# Antibody variants against a DUF4189 domain-containing protein

The target, a DUF4189 domain-containing protein from Alphaproteobacteria: MKTFVRVLATASLLVAAGTMAQAQCINKAGKGTGGNDDSAKFQAWEAVLQGTDWGMWGAWMASSQTVGVAPGYKVSNVKQRCSAGGALGRECIIQAKLCK

The starting antibody Fv, numbered sequentially along each chain: VH: EVQLVESGGGLVQPGGSLRLSCAASGFTFSDYDMHWVRQAPGKGLEWVASIDFELGKKSYADSVKGRFTISADTSKNTAYLQMNSLRAEDTAVYYCAREGDDDDDDNNLAPYLAYWGQGTLVTVSS VL: DIQMTQSPSSLSASVGDRVTITCRASQSIDNYLAWYQQKPGKAPKLLIYSASNLQSGVPSRFSGSRSGTDFTLTISSLQPEDFATYYCQQYYSNPWTFGQGTKVEIK

Here is the predicted structure of the unmutated complex.
Amino acid sequence: MKTFVRVLATASLLVAAGTMAQAQCINKAGKGTGGNDDSAKFQAWEAVLQGTDWGMWGAWMASSQTVGVAPGYKVSNVKQRCSAGGALGRECIIQAKLCK
Amino acid sequence: EVQLVESGGGLVQPGGSLRLSCAASGFTFSDYDMHWVRQAPGKGLEWVASIDFELGKKSYADSVKGRFTISADTSKNTAYLQMNSLRAEDTAVYYCAREGDDDDDDNNLAPYLAYWGQGTLVTVSS
Amino acid sequence: DIQMTQSPSSLSASVGDRVTITCRASQSIDNYLAWYQQKPGKAPKLLIYSASNLQSGVPSRFSGSRSGTDFTLTISSLQPEDFATYYCQQYYSNPWTFGQGTKVEIK
Repeated sequence: MKTFVRVLATASLLVAAGTMAQAQCINKAGKGTGGNDDSAKFQAWEAVLQGTDWGMWGAWMASSQTVGVAPGYKVSNVKQRCSAGGALGRECIIQAKLCK
Repeated sequence: EVQLVESGGGLVQPGGSLRLSCAASGFTFSDYDMHWVRQAPGKGLEWVASIDFELGKKSYADSVKGRFTISADTSKNTAYLQMNSLRAEDTAVYYCAREGDDDDDDNNLAPYLAYWGQGTLVTVSS
Repeated sequence: DIQMTQSPSSLSASVGDRVTITCRASQSIDNYLAWYQQKPGKAPKLLIYSASNLQSGVPSRFSGSRSGTDFTLTISSLQPEDFATYYCQQYYSNPWTFGQGTKVEIK
């Protein structure tokens, strides 16, 4: 499932410059647990950020703390799933592609 | 159902150009990254190019940088590969491919390159 | 760039044999590893994603595993339709690289 960023994709395709064609990207997943899906997703997103760049995680903690936001990176392909499980009753996995 | 159909392959002389098309159907085109992968006769698979519609970003294998351009027309659900300054080593079957769906029922993360077209042959020869 | 090294390059086996193909990444790729099957004249077909997850519709005799940067595709009991070339691919970071392939032939 794509995020709200999808609404902007069509305009962005026309702006691509040749130099931006060389984006460096990685895929990352993170797993979290919580008493509800929102808290499990928060922890899952923290794991994504920490697994990518600890400094970025620190910047995120000091700013929005919004799931799906990665300071200094562009985020796409956000996929998430949640199920019963984990130490607190809910378990979520979030995968995303992070590019700079 | 997801369908990918490549076209535009053919015989071309070294230094020539071709444009490949990948007509897509059965999904919301701009929701998924699109890729080109090639396979020289009797050889393995080589990733060529990708386009990320959400970010408007393109990436290329070193072997084709500066010569190939990936693009798309989202109103036509079609991806393209413009190939310029073709060389004999560019001879291959060219596949377009799309990543897998988010599978909410199985809670699976989408796999890479789950859907492939049939391929289109490009032959670069004198 | 992440290099994917498959072994063996080819193997001969009989129907009913257990077949193991390995793939080594030149650096950590977490579980971002896929296995594909390709028959002559056909497009590749996804078998395994995320190192060990079986794609829908793929027979259960196929399985995948990971130990560090070493990945294994196993066919528990080879069938006539399994004679093909198999590729691993990392999708951790671009460039998205494939192994060189392993051809499985009838003995």

All structures and binding effects here are computed predictions, not measurements.

## Heavy-chain E54I/K58G with light-chain Y92V

Built from the starting design, the E54I/K58G/Y92V variant is predicted to be the weaker binder. It removes charges from CDR-H2 and an aromatic ring from CDR-L3. Neither design settles into a reliable pose, so contacts cannot explain the loss. The starting design remains the incumbent.

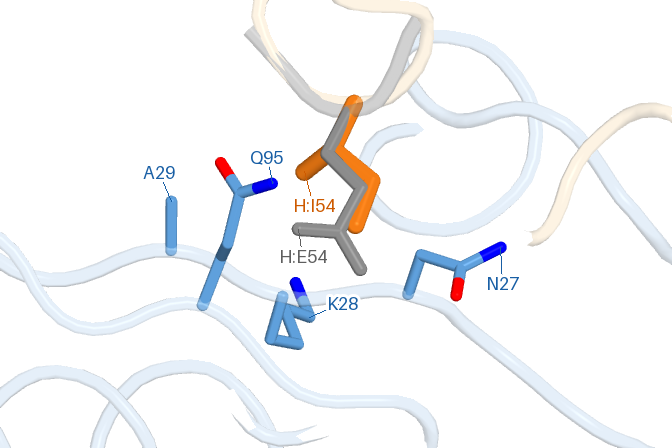
Heavy-chain E54I, with the old binder laid onto the new pose, shows the old side chain in gray, the new in orange, and target N27, K28, A29 and Q95 in blue. Here and below, any dashes link polar atoms that lie close in one sampled model; only those that persist from model to model count as bonds in the text.

## Heavy-chain I51V/D102E/N107Q

The model suggests that I51V/D102E/N107Q leaves affinity higher than before. A defined pose emerges, in which the lengthened CDR-H3 side chains just reach the target: E102 grazes K79 and R81, and Q107 grazes I93. V51 in CDR-H2 makes no lasting contact. Extra reach may help, but no change is isolated, and all three are carried forward.

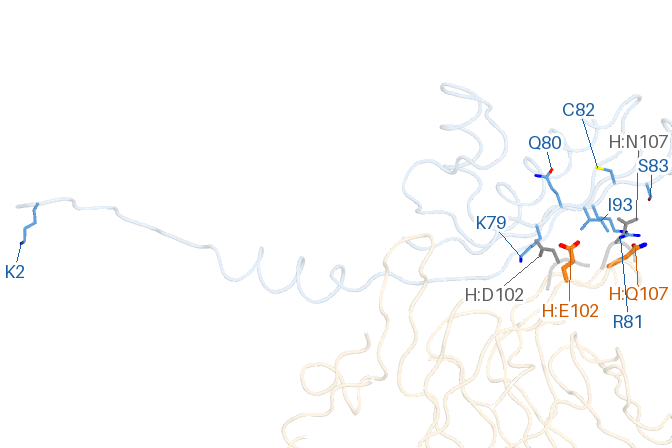
Heavy-chain D102E/N107Q is shown with target K79, R81 and I93.

## Heavy-chain D104E with light-chain D30R

For the D104E/D30R variant, predicted binding strength shrinks sharply. Heavy-chain D104 only brushes target R81, whereas light-chain D30 in CDR-L1 forms a salt bridge with target K28. Arginine would turn that attraction into repulsion, the likelier reason that the pose becomes uncertain. The incumbent stays.

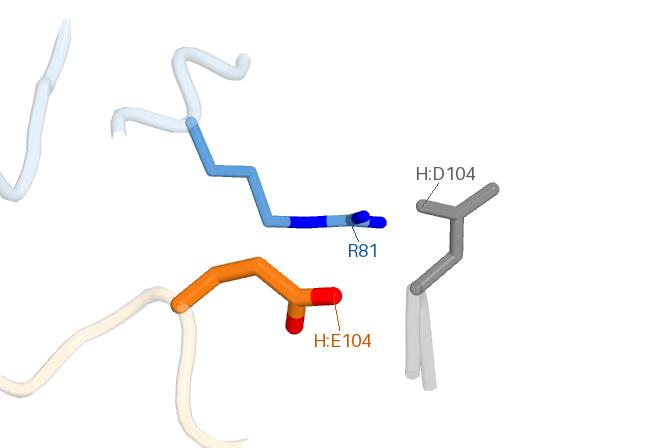
Heavy-chain D104E is laid onto the earlier pose beside target R81.

## Light-chain N94G

Upon N94G, the complex is expected to form less readily. In CDR-L3, N94 hydrogen-bonds to target Q24 and C25 through both side chain and backbone. Glycine retains the backbone groups, yet no dependable pose remains, perhaps because the loop loses side-chain support and grows too flexible. The change is dropped.

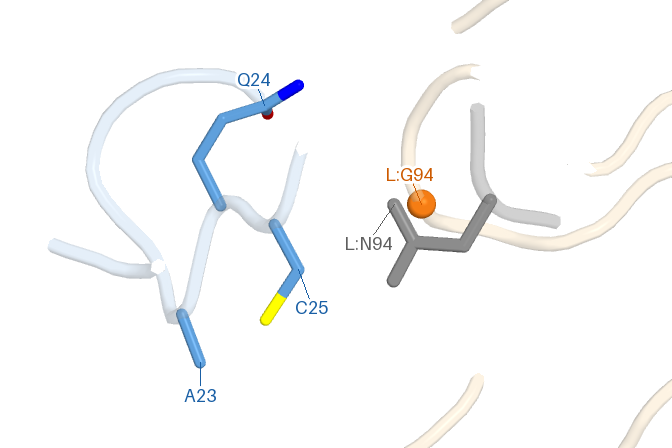
Light-chain N94G is shown with target A23, Q24 and C25.

## Heavy-chain K58T

The K58T variant is expected to bind about as well as the incumbent. K58 in CDR-H2 has no stable contact, and in a shifted pose threonine merely skims target V15, A21 and A23. The position appears peripheral, and the incumbent is retained.

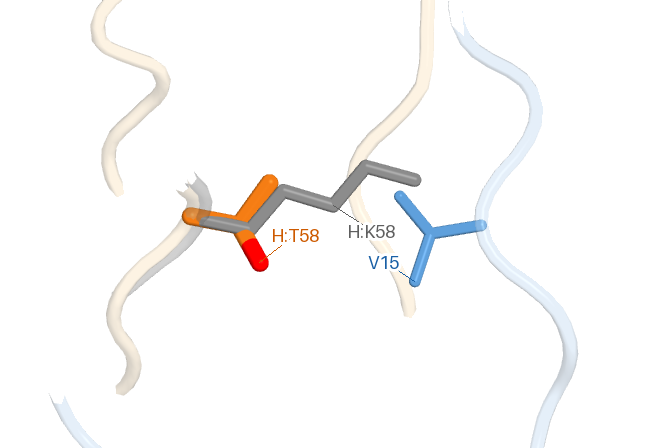
Heavy-chain K58T appears near target V15, with the old binder laid onto the new pose.

## Heavy-chain E54T/L55Y

When E54T/L55Y enters CDR-H2, predicted affinity falls steeply. E54 rests against target S76 and hydrogen-bonds to the N77 backbone, while L55 lies against target K74, S76 and C99. Threonine may be too short for that bond, or tyrosine too bulky for that surface. The pose becomes unreliable, and neither change is kept.

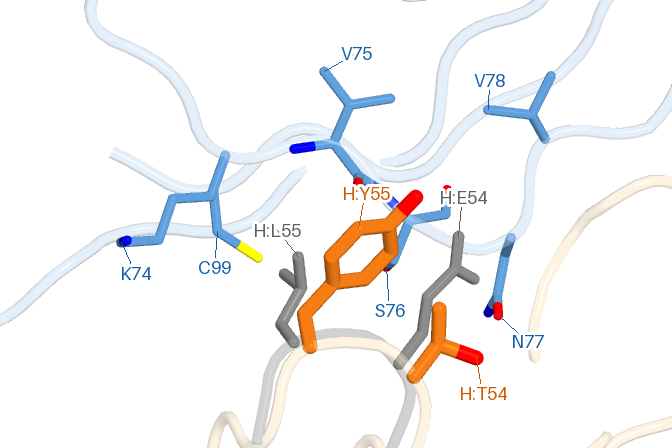
Heavy-chain E54T/L55Y is laid onto the earlier pose beside target K74, S76, N77 and C99.

## Heavy-chain G100Q

The G100Q variant is predicted to be much the stronger binder. G100 in CDR-H3 has no persistent contact, but Q100 makes a backbone hydrogen bond to target K79. The pose shifts, bringing light-chain Y92 against target K28. Because the new bond uses the backbone, glutamine may act by restricting the loop to a suitable shape. This variant becomes the incumbent.

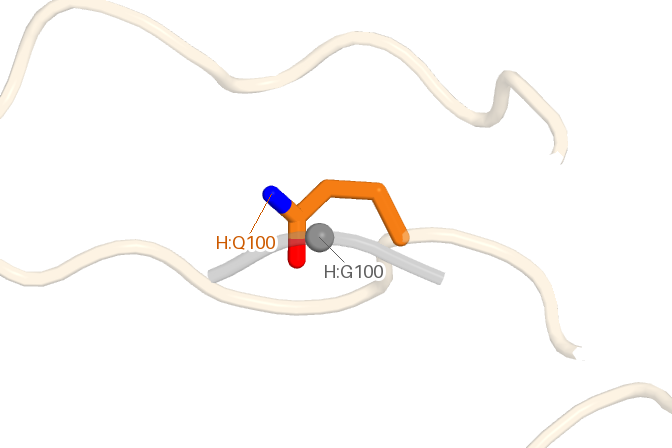
Heavy-chain G100Q is shown with no target residue close enough to draw.

## Heavy-chain D52G/L55G

The model suggests that D52G/L55G leaves affinity far lower than before. D52 hydrogen-bonds to target S76 and forms a salt bridge with K97, and L55 covers the adjoining surface. Glycines supply neither charge nor packing and may loosen CDR-H2, which could explain why no clear pose survives. The incumbent stands.

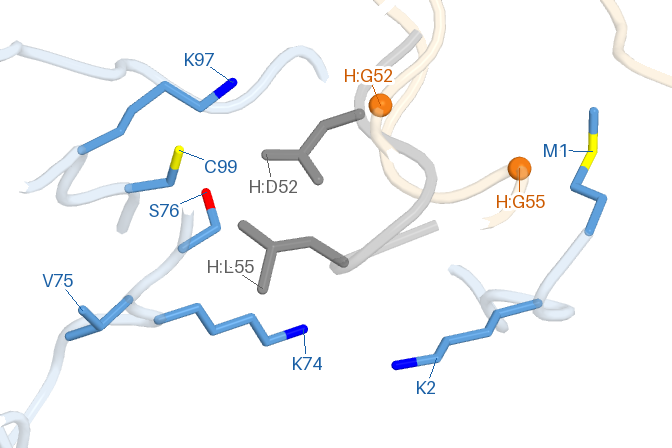
Heavy-chain D52G/L55G is laid onto the earlier pose beside target K74, S76, K97 and C99.

## Heavy-chain L55Y with light-chain N94L

For the L55Y/N94L variant, computed binding strength drops greatly. Leucine cannot reproduce the side-chain hydrogen bonds of light-chain N94 around target A23 to C25, and tyrosine again replaces the leucine facing target K74, S76 and C99. The repeated loss of a defined pose casts suspicion on L55Y without isolating it. Both changes are discarded.

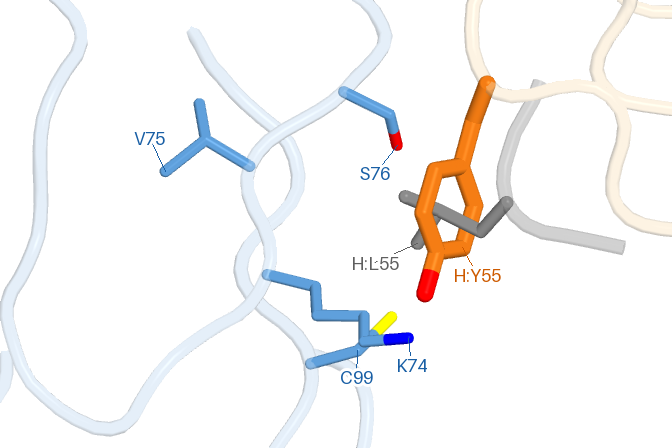
Heavy-chain L55Y is shown with target K74, V75, S76 and C99.

## Heavy-chain L109K

Upon L109K, the complex is predicted to form far less readily. L109 in CDR-H3 nestles against target K79, I93 and Q95, all on strands. Lysine probably fits this patch poorly and brings positive charge next to K79. The pose is no longer trustworthy, and leucine stays.

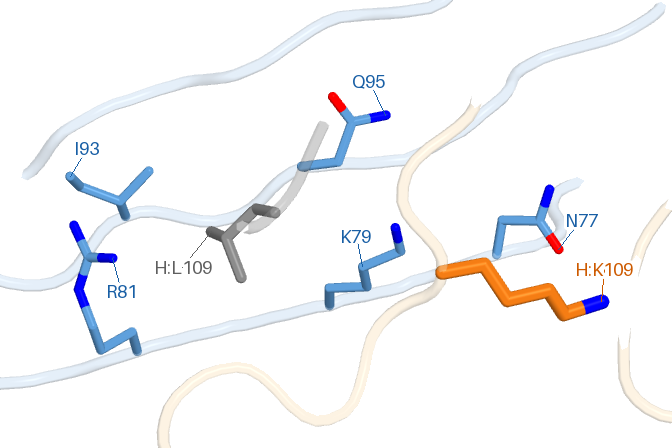
Heavy-chain L109K is laid onto the earlier pose beside target K79, R81, I93 and Q95.

## Light-chain S93A/N94I

The S93A/N94I variant is predicted to bind more tightly than the incumbent. S93 rests on target I26, whereas A93 lightly touches A23, C25 and I26. I94 gives up asparagine's side-chain hydrogen bonds but keeps the backbone pairing with C25 and packs against it. Its branched side chain may favor the extended shape that such pairing needs, although S93A could also contribute.

As the pose shifts, heavy-chain K57 meets target C25, heavy-chain Y60 loses a backbone bond to Q22, and light-chain Y92 trades packing on K28 for N27. Both changes are adopted.

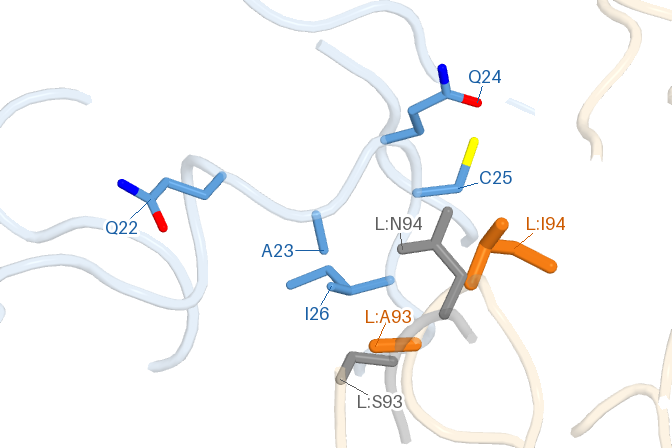
Light-chain S93A/N94I is shown with target A23, Q24, C25 and I26.

## Heavy-chain E99F

With E99F in the binder, predicted affinity falls sharply. E99 in CDR-H3 hydrogen-bonds to N77 in a target loop. Phenylalanine cannot make that bond and may crowd a polar site, consistent with the absence of a settled pose. Glutamate is retained.

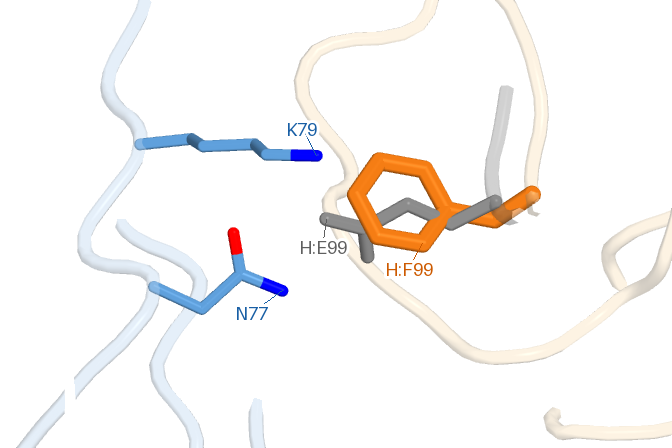
Heavy-chain E99F is laid onto the earlier pose beside target N77 and K79.

## Heavy-chain L55W/D105F/D106L

The L55W/D105F/D106L variant is modelled as much the weaker binder. Tryptophan enlarges the side chain facing target K74, S76 and C99. In CDR-H3, D105 has no regular partner, while D106 makes a backbone hydrogen bond to target R81. Either crowding or lost negative charge near a basic surface could explain the uncertain pose. The incumbent stays.

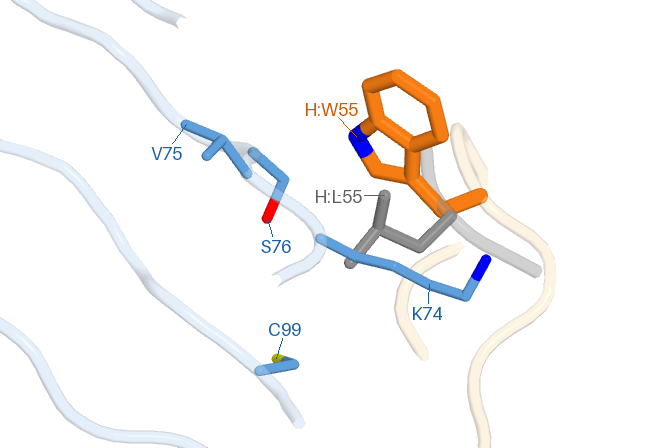
Heavy-chain L55W is laid onto the earlier pose beside target K74, S76 and C99.

## Heavy-chain E102K with light-chain S28A/A93L

The model suggests that E102K/S28A/A93L leaves affinity far below the incumbent's. Heavy-chain E102 lies against target K79, so lysine would bring like charges together. Light-chain S28 has no steady partner, but leucine at 93 may crowd target A23, C25 and I26. Without a reliable pose these remain conjectures, and nothing is carried forward.

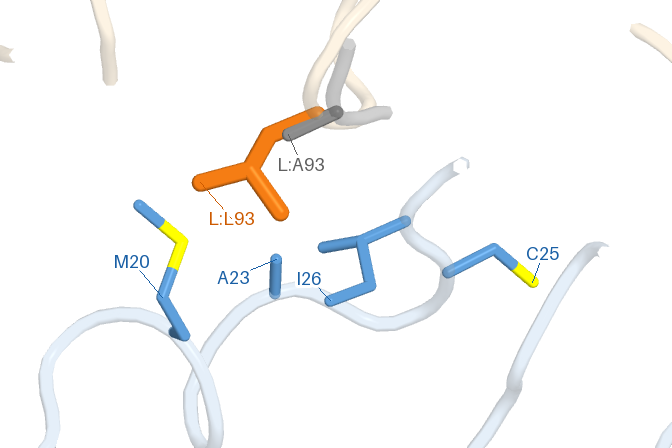
Light-chain A93L is laid onto the earlier pose beside target A23, C25 and I26.

## Heavy-chain K58T/A110D

For the K58T/A110D variant, predicted binding strength grows. Position 58 makes no lasting contact with either side chain, and D110 in CDR-H3 only grazes target Q95, as alanine does. The gains lie nearby: heavy-chain Q100 recovers its backbone bond to K79, and L109 gains packing against I93. Both changes make the binder more negative, which may suit this basic surface. K58T alone is neutral in an earlier background, hinting at A110D without proving its role. The pair joins the incumbent.

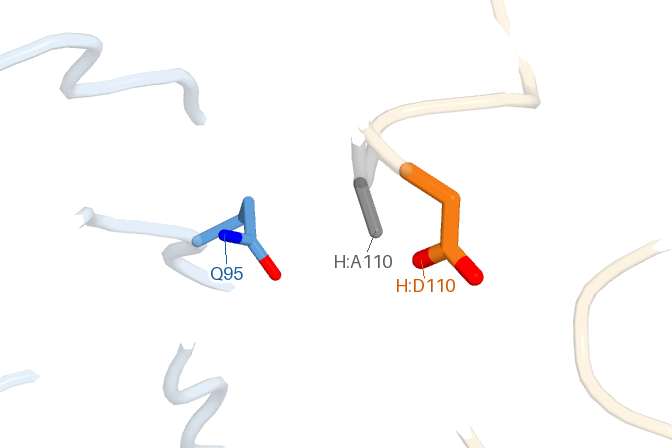
Heavy-chain A110D is shown with target Q95.

## Heavy-chain D106I/L109R

Upon D106I/L109R, the complex is expected to form much less readily. D106 brushes target R81, while I106 holds no contact. L109 spans target K79, Q80, R81, I93 and Q95, but arginine keeps only the K79 packing and makes a backbone bond to Q95. The pose shifts, and heavy-chain Q100 loses its bond to K79. As with L109K, positive charge seems ill-suited here, though D106I may share responsibility. The incumbent stands.

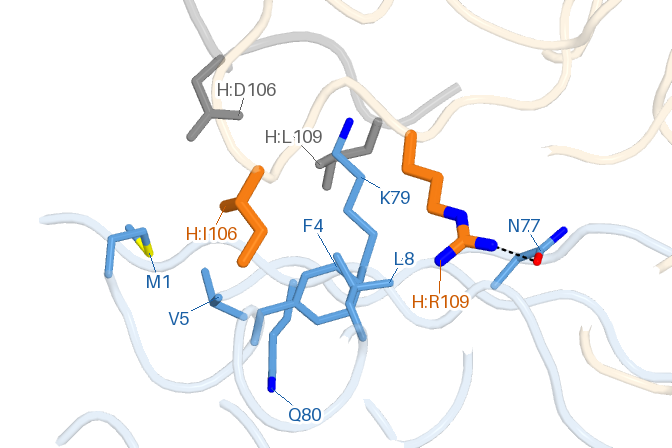
Heavy-chain D106I/L109R appears near target N77, K79 and Q80, with the old binder laid onto the new pose.

## Heavy-chain L55F with light-chain I94G

The L55F/I94G variant is expected to bind far more weakly than the incumbent. Phenylalanine replaces the leucine against target K74, S76 and C99, and glycine removes the side chain resting on target C25. No convincing pose remains. Both changes echo earlier losses at these positions, and neither is kept.

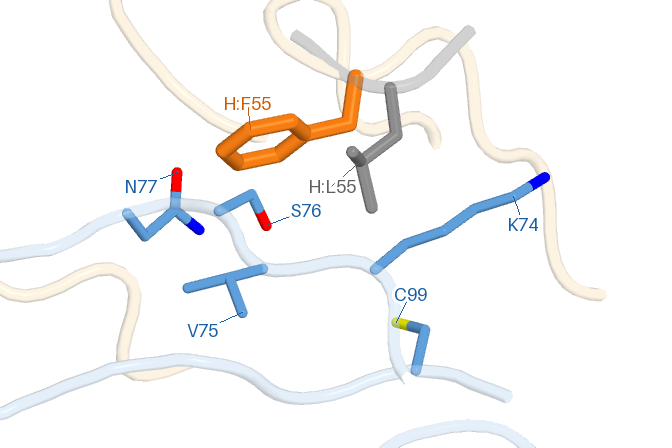
Heavy-chain L55F is laid onto the earlier pose beside target K74, S76 and C99.

## What the predictions favor

The best design combines heavy-chain I51V/K58T/G100Q/D102E/N107Q/A110D with light-chain S93A/N94I. It has a confidently modelled interface and is predicted to bind far better than the starting design.

Its sequence is: VH: EVQLVESGGGLVQPGGSLRLSCAASGFTFSDYDMHWVRQAPGKGLEWVASVDFELGKTSYADSVKGRFTISADTSKNTAYLQMNSLRAEDTAVYYCAREQDEDDDDQNLDPYLAYWGQGTLVTVSS VL: DIQMTQSPSSLSASVGDRVTITCRASQSIDNYLAWYQQKPGKAPKLLIYSASNLQSGVPSRFSGSRSGTDFTLTISSLQPEDFATYYCQQYYAIPWTFGQGTKVEIK

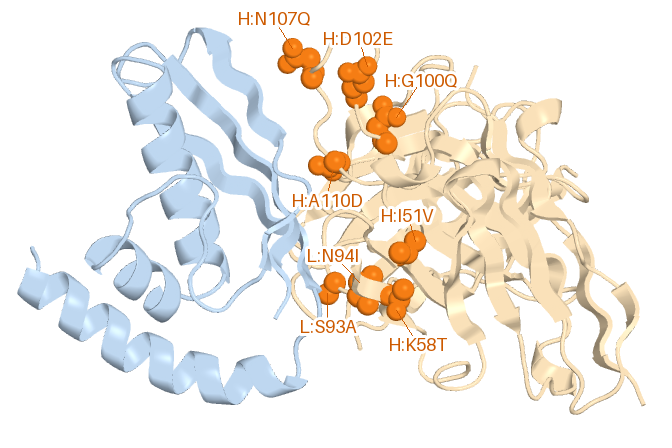
The final complex shows the target in pale blue, the binder in pale orange, and side chains that differ from the start as orange spheres.

The predictions favor a binder that grips the target's strands through backbone hydrogen bonds. Light-chain Y91, Y92 and I94 pair with target N27 and C25, while heavy-chain Q100 and Q107 bond to K79 and R81. Glutamine is preferred to glycine at heavy-chain 100, and isoleucine at light-chain 94 works alongside a small residue at 93.

Acidic side chains suit the surrounding lysines and polar groups. Light-chain D30 pairs with target K28, heavy-chain D33 and D52 with K97, and heavy-chain E54 hydrogen-bonds to N77. Heavy-chain E99, which meets N77 in an earlier model, is also worth preserving.

Packing comes from heavy-chain L55 and K57 near target C99, heavy-chain L109 across K79 to R81, I93 and Q95, and light-chain Y32 and Y92 around K28. Leucine is favored at both 55 and 109, although every replacement at 55 comes with other changes.

The predictions argue against glycine at light-chain 94, an aromatic ring at heavy-chain 99 and positive charge at heavy-chain 109. Less directly, they disfavor aromatics or glycine at heavy-chain 55 and charge reversals facing the target's lysines.